The target, whose residues appear below without a chain prefix, is a RidA family protein from Actinomycetes: MAGTTSTVDGVVTHVGDAYGQTLTAFGIALDALERCGSGPSDVVQARMYVTDMALQEEVGRAHRGLFGEVRPVATMVAVAGLAHPDHLVEVELTAYRDPA

The starting antibody Fv, numbered sequentially along its heavy (HC) and light (LC) chains, is: VH: DVQLQESGPSLVKPSQTLSLTCSVTGDSITIGSWSWIRKFPGNRLEYMGFVHYDGDTDYNPSLKSRISITRDTSKNQYYLDLNSVTTEDTATYYCANRYLSYWGQGTLVTVSA VL: DIVLTQSPATLSVTPGNSVSLSCRASQSVGLLLHWYQQKSHESPRLLIKYAILLQSGIPSRFSGSGSGTDFTLSINSVETEDFGMYFCQQLESSPFTFGGGTKLEIK

Computed backbone of the complex, before any changes:
């Protein structure tokens, strides 16, 4: 999966709101997975790129609400910046459905 | 645009099998997952089950002994079979994708002697 | 099975006023809750995904909030086209149960 941010129709949404940006970015990523028949329970890895590790709690709260605490494997990395100065977070999801 | 259309009998006798077809256009059923939902008189909705793109199924446990969801990828259709019906199975039946963003129009099936 | 309790069962409102509809889960579902609208003689329509995210094509007067066990669907300035049934659905665990619905009707 390519990285996803809170940009909707070319406009950054939830400026200054890490929780809102994270949920919007995950929502866009989940929409793509759902077209393929996967959903939150099929996500095995989530990566969250943040502009500041102080955002960890709000980004983590969004992650827990969608995926729970014990699954998927989650990585959060601080980066010097993202493509748009108002972006606080970018997310990537990897999904896998175990064959029966 | 994705469209789903239910078809099948509107009247079924008790103890028989209710069989419905969902025809999907605008997308392939070999991608995604496809479900059946029913709405009882009195506005109660029940999730019945879905079939994955690879043929695996998930069924509501309350129906597991009676329900079968299958597909024919060459016709781009998937099917509901509900065995041993009673009058309590009278409902409007909907086909929809798994995450319920696309719904068929619904078909009323009455179970009556 | 996770039980979803919607309240009130019926809500009467004058067009132009705002309303809130409640959905309470018998156990936590995190954010895995969707909201649907069903008007008379129509199929259900997805309004809100994952408790909060507005579905494409849905007017911005609709919004969702909550997490865990308590969820709210809000309609700011109700329009005549909004009358009908509203259902919540949890997607935490199969079977993916629905609430009993709230009927929104003209006062």
């Amino acid at each position: 999966m390519a990285g996803t941010t809170s940009t909707v129709d070319g406009v950054v949404t939830h400026v200054g709101d890490a929780y809102g940006q994270t949920l919007t970015a995950f929502g866009i990523a989940l929409d793509a997975l759902e077209r393929c028949g996967s959903g939150p329970s099929d996500v095995v890895q989530a990566r969250m790129y943040v502009t500041d590790m102080a955002l960890q709690e709000e980004v983590g709260r969004a992650h827990r609400g969608l995926f729970g605490e014990v699954r998927p494997v989650a990585t959060m990395v601080a980066v010097a910046g993202l493509a748009h100065p108002d972006h606080l977070v970018e997310v990537e999801l990897t999904a896998y459905r175990d064959p029966a | 645009d994705v469209q789903l259309q239910e078809s099948g009998p509107s009247l079924v006798k008790p103890s028989q099998t209710l069989s419905l077809t969902c025809s999907v256009t605008g997308d392939s059923i070999t991608i995604g997952s496809w479900s059946w939902i029913r709405k009882f008189p009195g506005n109660r909705l029940e999730y019945m089950g879905f079939v994955h793109y690879d043929g695996d199924t998930d069924y509501n446990p309350s129906l597991k002994s009676r329900i079968s969801i299958t597909r024919d990828t060459s016709k781009n259709q998937y099917y509901l079979d509900l065995n041993s019906v009673t009058t309590e199975d009278t409902a409007t039946y909907y086909c929809a994708n798994r995450y319920l963003s696309y719904w068929g129009q619904g078909t009323l099936v009455t179970v009556s002697a | 099975d996770i039980v979803l309790t919607q309240s009130p069962a019926t809500l009467s409102v004058t067009p132009g006023n705002s309303v809130s509809l409640s959905c309470r889960a018998s156990q936590s579902v995190g954010l895995l809750l969707h909201w649907y609208q069903q008007k008379s003689h129509e199929s259900p329509r997805l309004l809100i995904k994952y408790a909060i995210l507005l579905q494409s094509g849905i007017p911005s007067r609709f919004s969702g909030s909550g997490s865990g066990t308590d969820f709210t669907l809000s309609i700011n300035s109700v329009e005549t086209e909004d009358f009908g049934m509203y259902f919540c659905q949890q997607l935490e665990s199969s079977p993916f149960t629905f609430g009993g619905g709230t009927k929104l009707e003209i006062k």

All structures and changes in binding described here come from computation, not experiment.

The first variant is LC G30S/L31H. LC G30 grazes target G65, while LC L31 lies against L23, G65 and L66 and shares a backbone hydrogen bond with G65. The modelled interaction gets weaker. Serine reaches E69 and histidine still bonds to G65, but histidine leaves L23 and L66, and distant salt bridges to R97 disappear. Poorer cover of the target leucines may contribute.

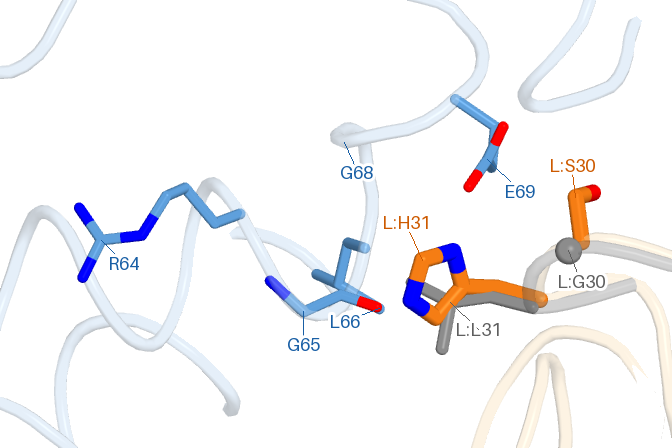
LC G30S/L31H near target G65, L66 and E69, with the old binder overlaid on the new pose (old side chains gray, new orange, target blue). Here and below, any dashes link polar atoms that lie close in one sampled model; the text follows the consensus of the predictions, so the two can differ.

HC G32L/D54R is combined with LC Y50V/L53N. HC G32 skims R35 to G37, and HC D54 forms a salt bridge with R97. LC Y50 contacts L30, P40 and L66 and hydrogen-bonds to E34, while LC L53 meets L23. The modelled interaction becomes much weaker, and the binder cannot be placed reliably. Charge repulsion at R97 and loss of the tyrosine ring are plausible causes.

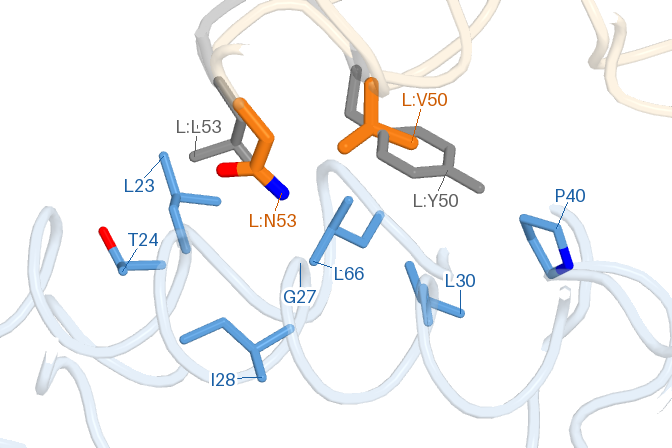
LC Y50V/L53N with target L23, L30, P40 and L66.

Next comes HC Y99L with LC I52W. HC Y99 rests on E34, S38 and G39, hydrogen-bonding to the G39 backbone, and LC I52 brushes Y19 and L23. The result is a weaker modelled interaction. Tryptophan contacts H14, G20 and L23, but leucine retains only E34, suggesting that a flat ring better covers the S38–G39 loop.

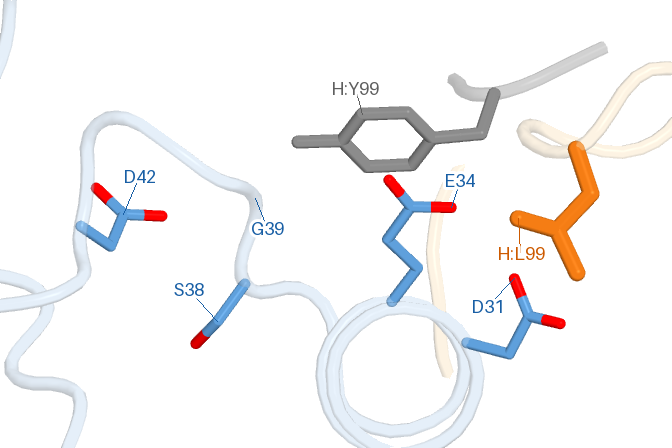
HC Y99L beside target E34, S38 and G39.

HC D58Y/Y99F with LC S94K/F96Y changes the same tyrosine and three residues lacking stable target contacts. The modelled interaction gets stronger, and this becomes the parent sequence. HC F99 still covers E34, S38 and G39, so the hydroxyl's hydrogen bond appears dispensable. HC Y58 and LC K94 lightly touch A100, LC Y96 stays uninvolved, and HC Y53 gains contact with R97. No single substitution can be credited.

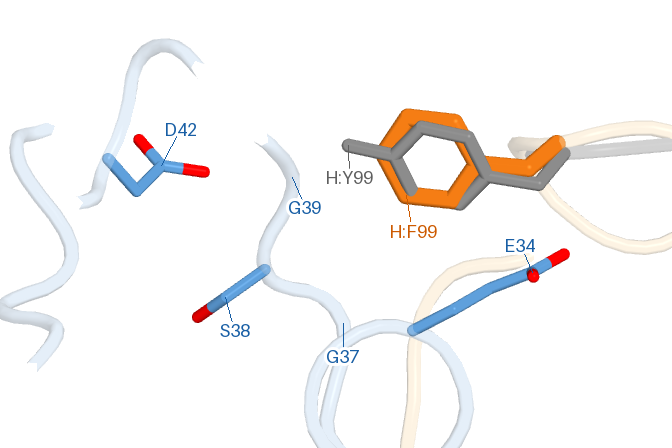
HC Y99F beside target E34, S38 and G39.

In HC G32V/D56W/L100G with LC L53M, the outgoing HC G32 bonds backbone to backbone with R35, and HC D56 pairs with R97 and bonds to the A100 backbone. HC L100 has no regular partner, and LC L53 touches L23. Here the modelled interaction weakens sharply. Tryptophan lies against R97 and A100 and methionine adds G27, but the polar bonds from HC positions 32 and 56 vanish. The added bulk probably cannot replace them.

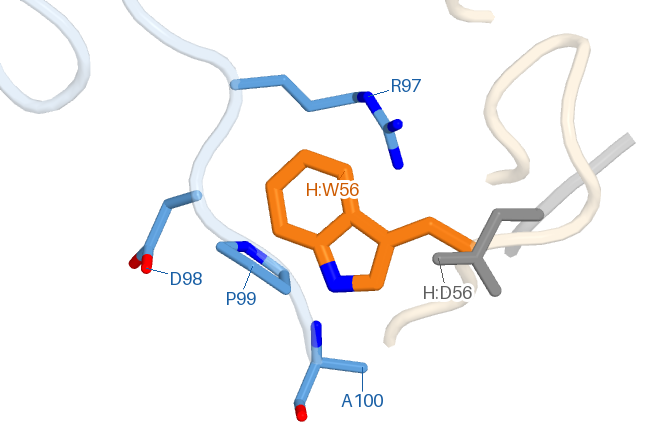
HC D56W with target R97 to A100.

HC H52D with LC L31Q replaces a histidine that hydrogen-bonds to R97 and contacts A100, and the leucine on L23, G65 and L66. The modelled interaction is weaker. Glutamine preserves the leucine's contacts and adds a hydrogen bond to Y19, whereas aspartate disengages and HC D56 loses its bond to A100. The heavy-chain change therefore seems the likelier cause.

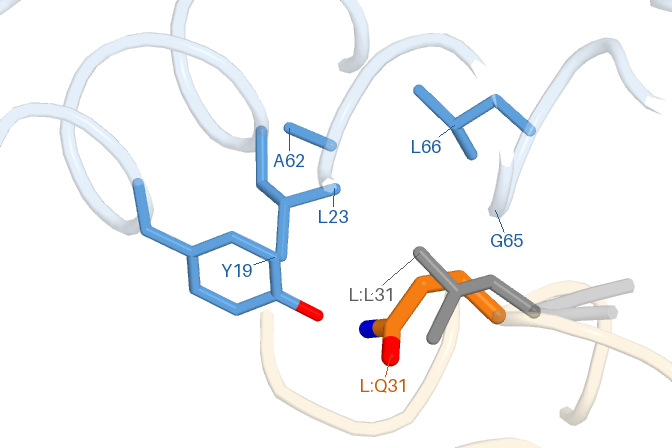
LC L31Q among target Y19, L23, G65 and L66.

HC S33A/T57A alters residues that only graze G37 and A100, respectively. The modelled interaction strengthens, and both substitutions enter the parent sequence. The alanines remain just as peripheral. HC Y58 settles against A100, while HC Y53 and HC D56 lose interactions with R97, so the contacts do not readily explain the gain.

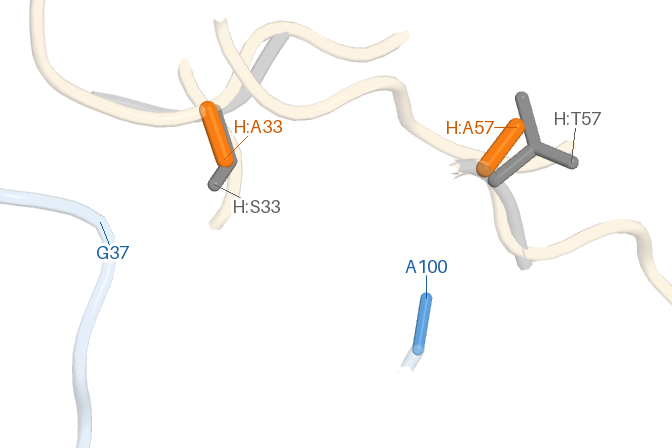
HC S33A/T57A with target G37 and A100.

Another variant joins HC I31V/Y53R/Y58L to LC L32H. HC I31 and HC Y53 skim R35 and R97, respectively, HC Y58 contacts A100, and LC L32 sits on P40 and L66. A much weaker modelled interaction follows. Arginine and histidine bond to the C36 and L66 backbones, but the arginine approaches the like-charged R97, HC L58 misses A100, and HC R98 loses its salt bridge to D42. Repulsion and lost contacts may outweigh the new bonds.

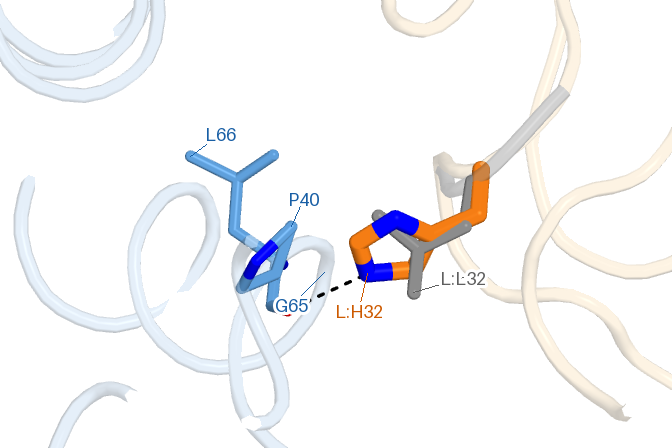
LC L32H near target P40, G65 and L66.

HC D54T with LC L53K replaces an aspartate paired with R97 and a leucine against L23. This weakens the modelled interaction. Threonine touches R97 without balancing its charge, and lysine trades L23 for G27 and a salt bridge to D31. HC R98 also pairs with D98, but the new bridges apparently fail to offset losses at R97, L23 and A100.

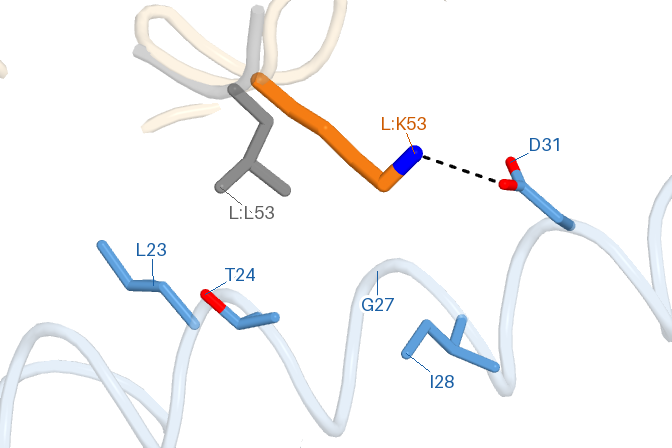
LC L53K with target L23, G27 and D31.

HC H52Y/F99A changes the histidine against R97 and the ring over E34, S38 and G39. The modelled interaction gets weaker. Tyrosine contacts both R97 and A100, whereas alanine reaches only E34. As with the earlier leucine, uncovering the S38–G39 loop is the likely cost.

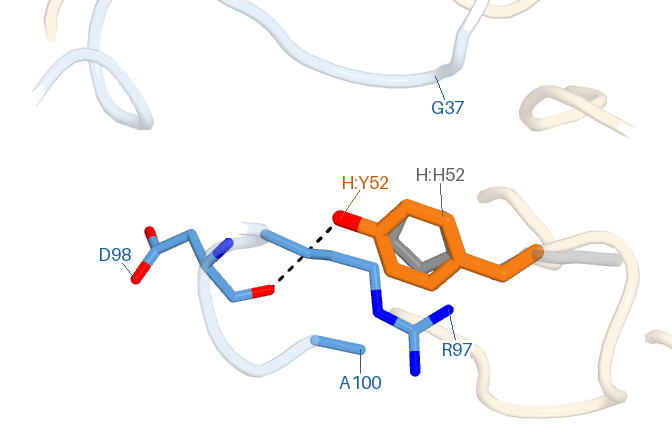
HC H52Y near target R97 and A100.

HC H52Y/D56E repeats the histidine substitution and lengthens an aspartate that touches A100 and bonds to its backbone. The modelled interaction is essentially unchanged, and the parent sequence stays. Tyrosine keeps the R97 contact, while glutamate holds A100 and adds a salt bridge to R97, although HC F50 leaves A100. Conserving ring and charge seems to be tolerated.

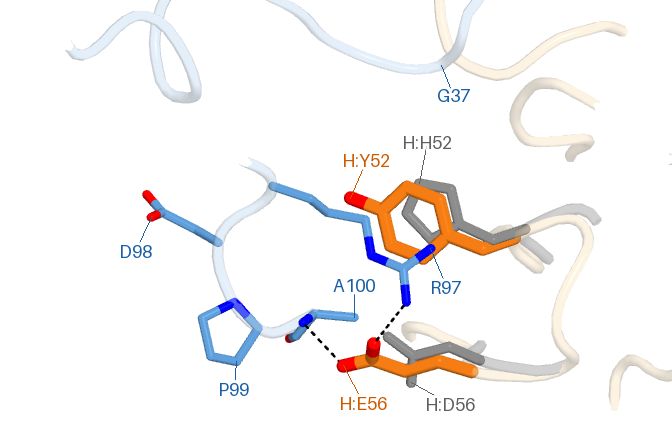
HC H52Y/D56E with target R97 to A100.

In HC T30S/H52Y, the same change beside R97 accompanies replacement of a threonine with no lasting target contact. The modelled interaction again holds about level, and neither substitution is retained. Serine stays clear of the target, and tyrosine meets R97 and A100. This supports HC F99A as the source of the earlier weakening.

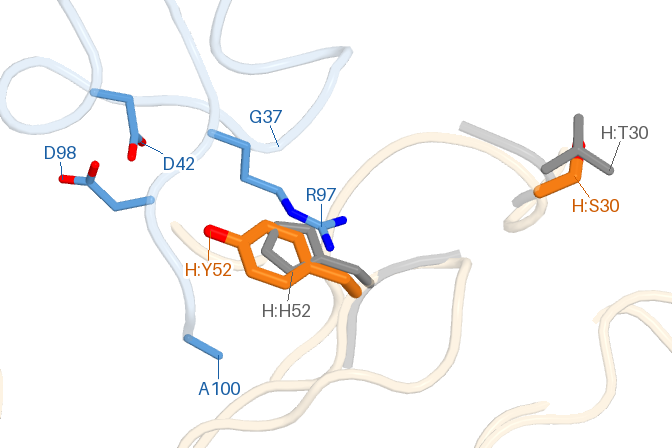
HC T30S/H52Y with target G37, R97 and A100.

HC D56I with LC K94L replaces the aspartate bonded to A100 and a lysine that brushes P99 and A100. The modelled interaction comes out weaker. Neither new side chain engages the target, and HC F50 loses A100. Isoleucine's side chain cannot hydrogen-bond, which may account for part of the decline.

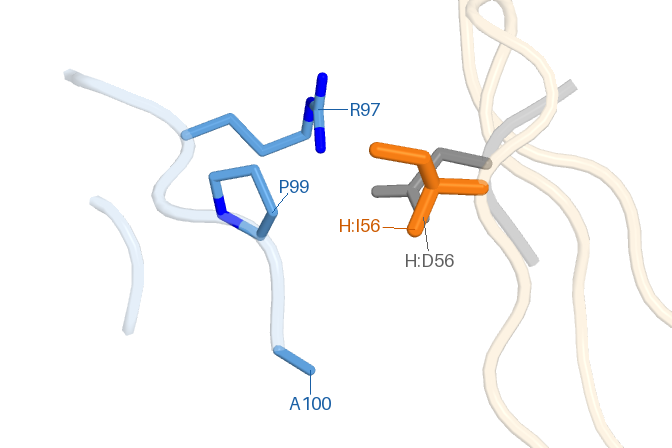
HC D56I near target R97, P99 and A100.

HC D56R/Y102V is tried with LC K49P/Y50R. HC D56 holds A100, HC Y102 makes no stable contact, framework residue LC K49 pairs with D31 and E34, and LC Y50 covers L30, P40 and L66. The modelled interaction gets far weaker. Proline makes no contact, and LC R50 takes over both salt bridges but gives up P40. HC R56 shifts to P99 as neighboring rings lose R97 and A100. Disruption on both chains probably contributes.

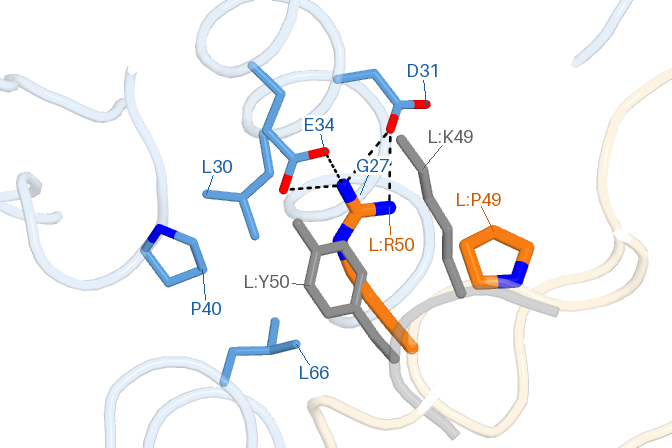
LC K49P/Y50R with target L30, D31, E34, P40 and L66.

HC I31E/A33S/D54Q/D56W changes two residues that skim R35 and G37, plus the aspartates engaging R97 and A100. The modelled interaction weakens greatly. Serine and HC Y53 move against G37, but glutamine only grazes R97 to P99, tryptophan finds no partner, and nearby aromatic contacts are lost. Removing both acids plausibly loosens the hold on the target's C-terminal tail.

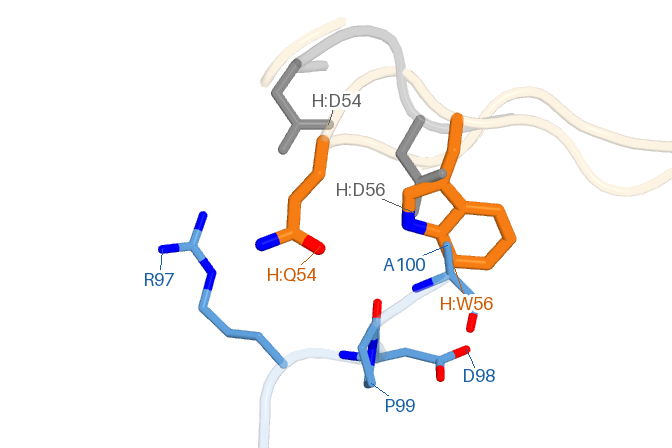
HC D54Q/D56W with target R97 to A100.

LC I52Q/L91N replaces an isoleucine against L23 and a leucine without a steady target partner. The modelled interaction gets stronger, and the pair joins the parent sequence. Glutamine contacts L23 and Y19 and hydrogen-bonds to the latter, while asparagine remains out of contact. LC Y50 gains G27 and LC L31 loses L23. An amide may suit the polar tip of Y19, though its effect is not isolated.

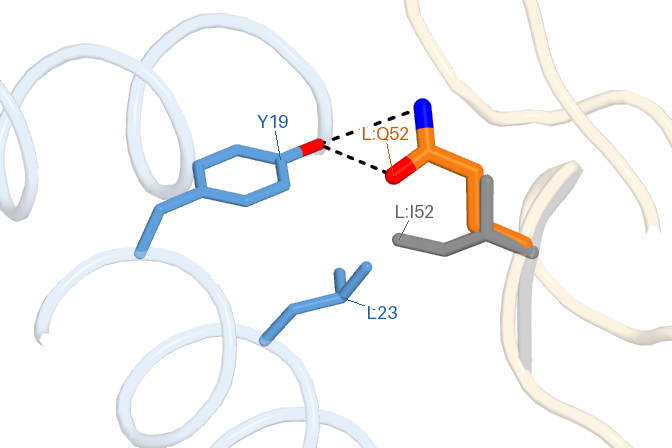
LC I52Q beside target Y19 and L23.

HC Y53D with LC L31S changes a tyrosine that brushes R97 and the leucine lying on G65 and L66. The modelled interaction is much weaker. Aspartate forms a salt bridge with R97, and serine still bonds to G65 and touches L66. However, HC F50 and HC Y58 leave A100 and LC L32 leaves L66, so lost packing may outweigh the added charge pair.

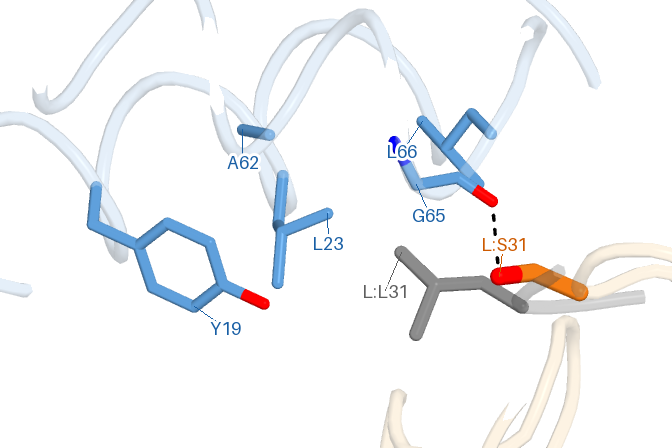
LC L31S near target L23, G65 and L66.

The best design carries HC S33A/T57A/D58Y/Y99F and LC I52Q/L91N/S94K/F96Y. Its interface is confidently predicted, and its modelled interaction is much stronger than that of the starting design. Its sequence is: VH: DVQLQESGPSLVKPSQTLSLTCSVTGDSITIGAWSWIRKFPGNRLEYMGFVHYDGDAYYNPSLKSRISITRDTSKNQYYLDLNSVTTEDTATYYCANRFLSYWGQGTLVTVSA VL: DIVLTQSPATLSVTPGNSVSLSCRASQSVGLLLHWYQQKSHESPRLLIKYAQLLQSGIPSRFSGSGSGTDFTLSINSVETEDFGMYFCQQNESKPYTFGGGTKLEIK

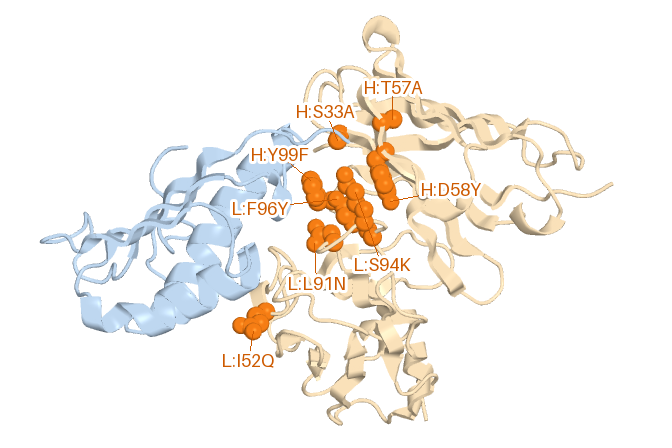
The final complex, with the target pale blue, the binder pale orange and side chains that differ from the start as orange spheres.

The predictions favor a binder that holds the target's R97–A100 tail with acids at HC 54 and 56 and rings at HC 50, 52 and 58. Tyrosine at HC 52 and glutamate at HC 56 appear tolerated. Around the G37–G39 loop, they favor HC R98, which bonds to the G37 backbone and pairs with D42, beside an aromatic HC 99 that needs no hydroxyl. Against the helices, the preferred set is leucine at LC 31, 32 and 53 for L23, P40 and L66, lysine at LC 49 for D31 and E34, tyrosine at LC 50, and glutamine at LC 52 facing Y19.

Because substitutions came in groups, these assignments are inferences. The predictions disfavor variants that remove the acid at HC 54 or 56, bring positive charge near R97, lose the ring at HC 99 or LC 50, or make the contacting light-chain leucines polar. An extra salt bridge or hydrogen bond seldom helps the modelled interaction when established packing is lost with it.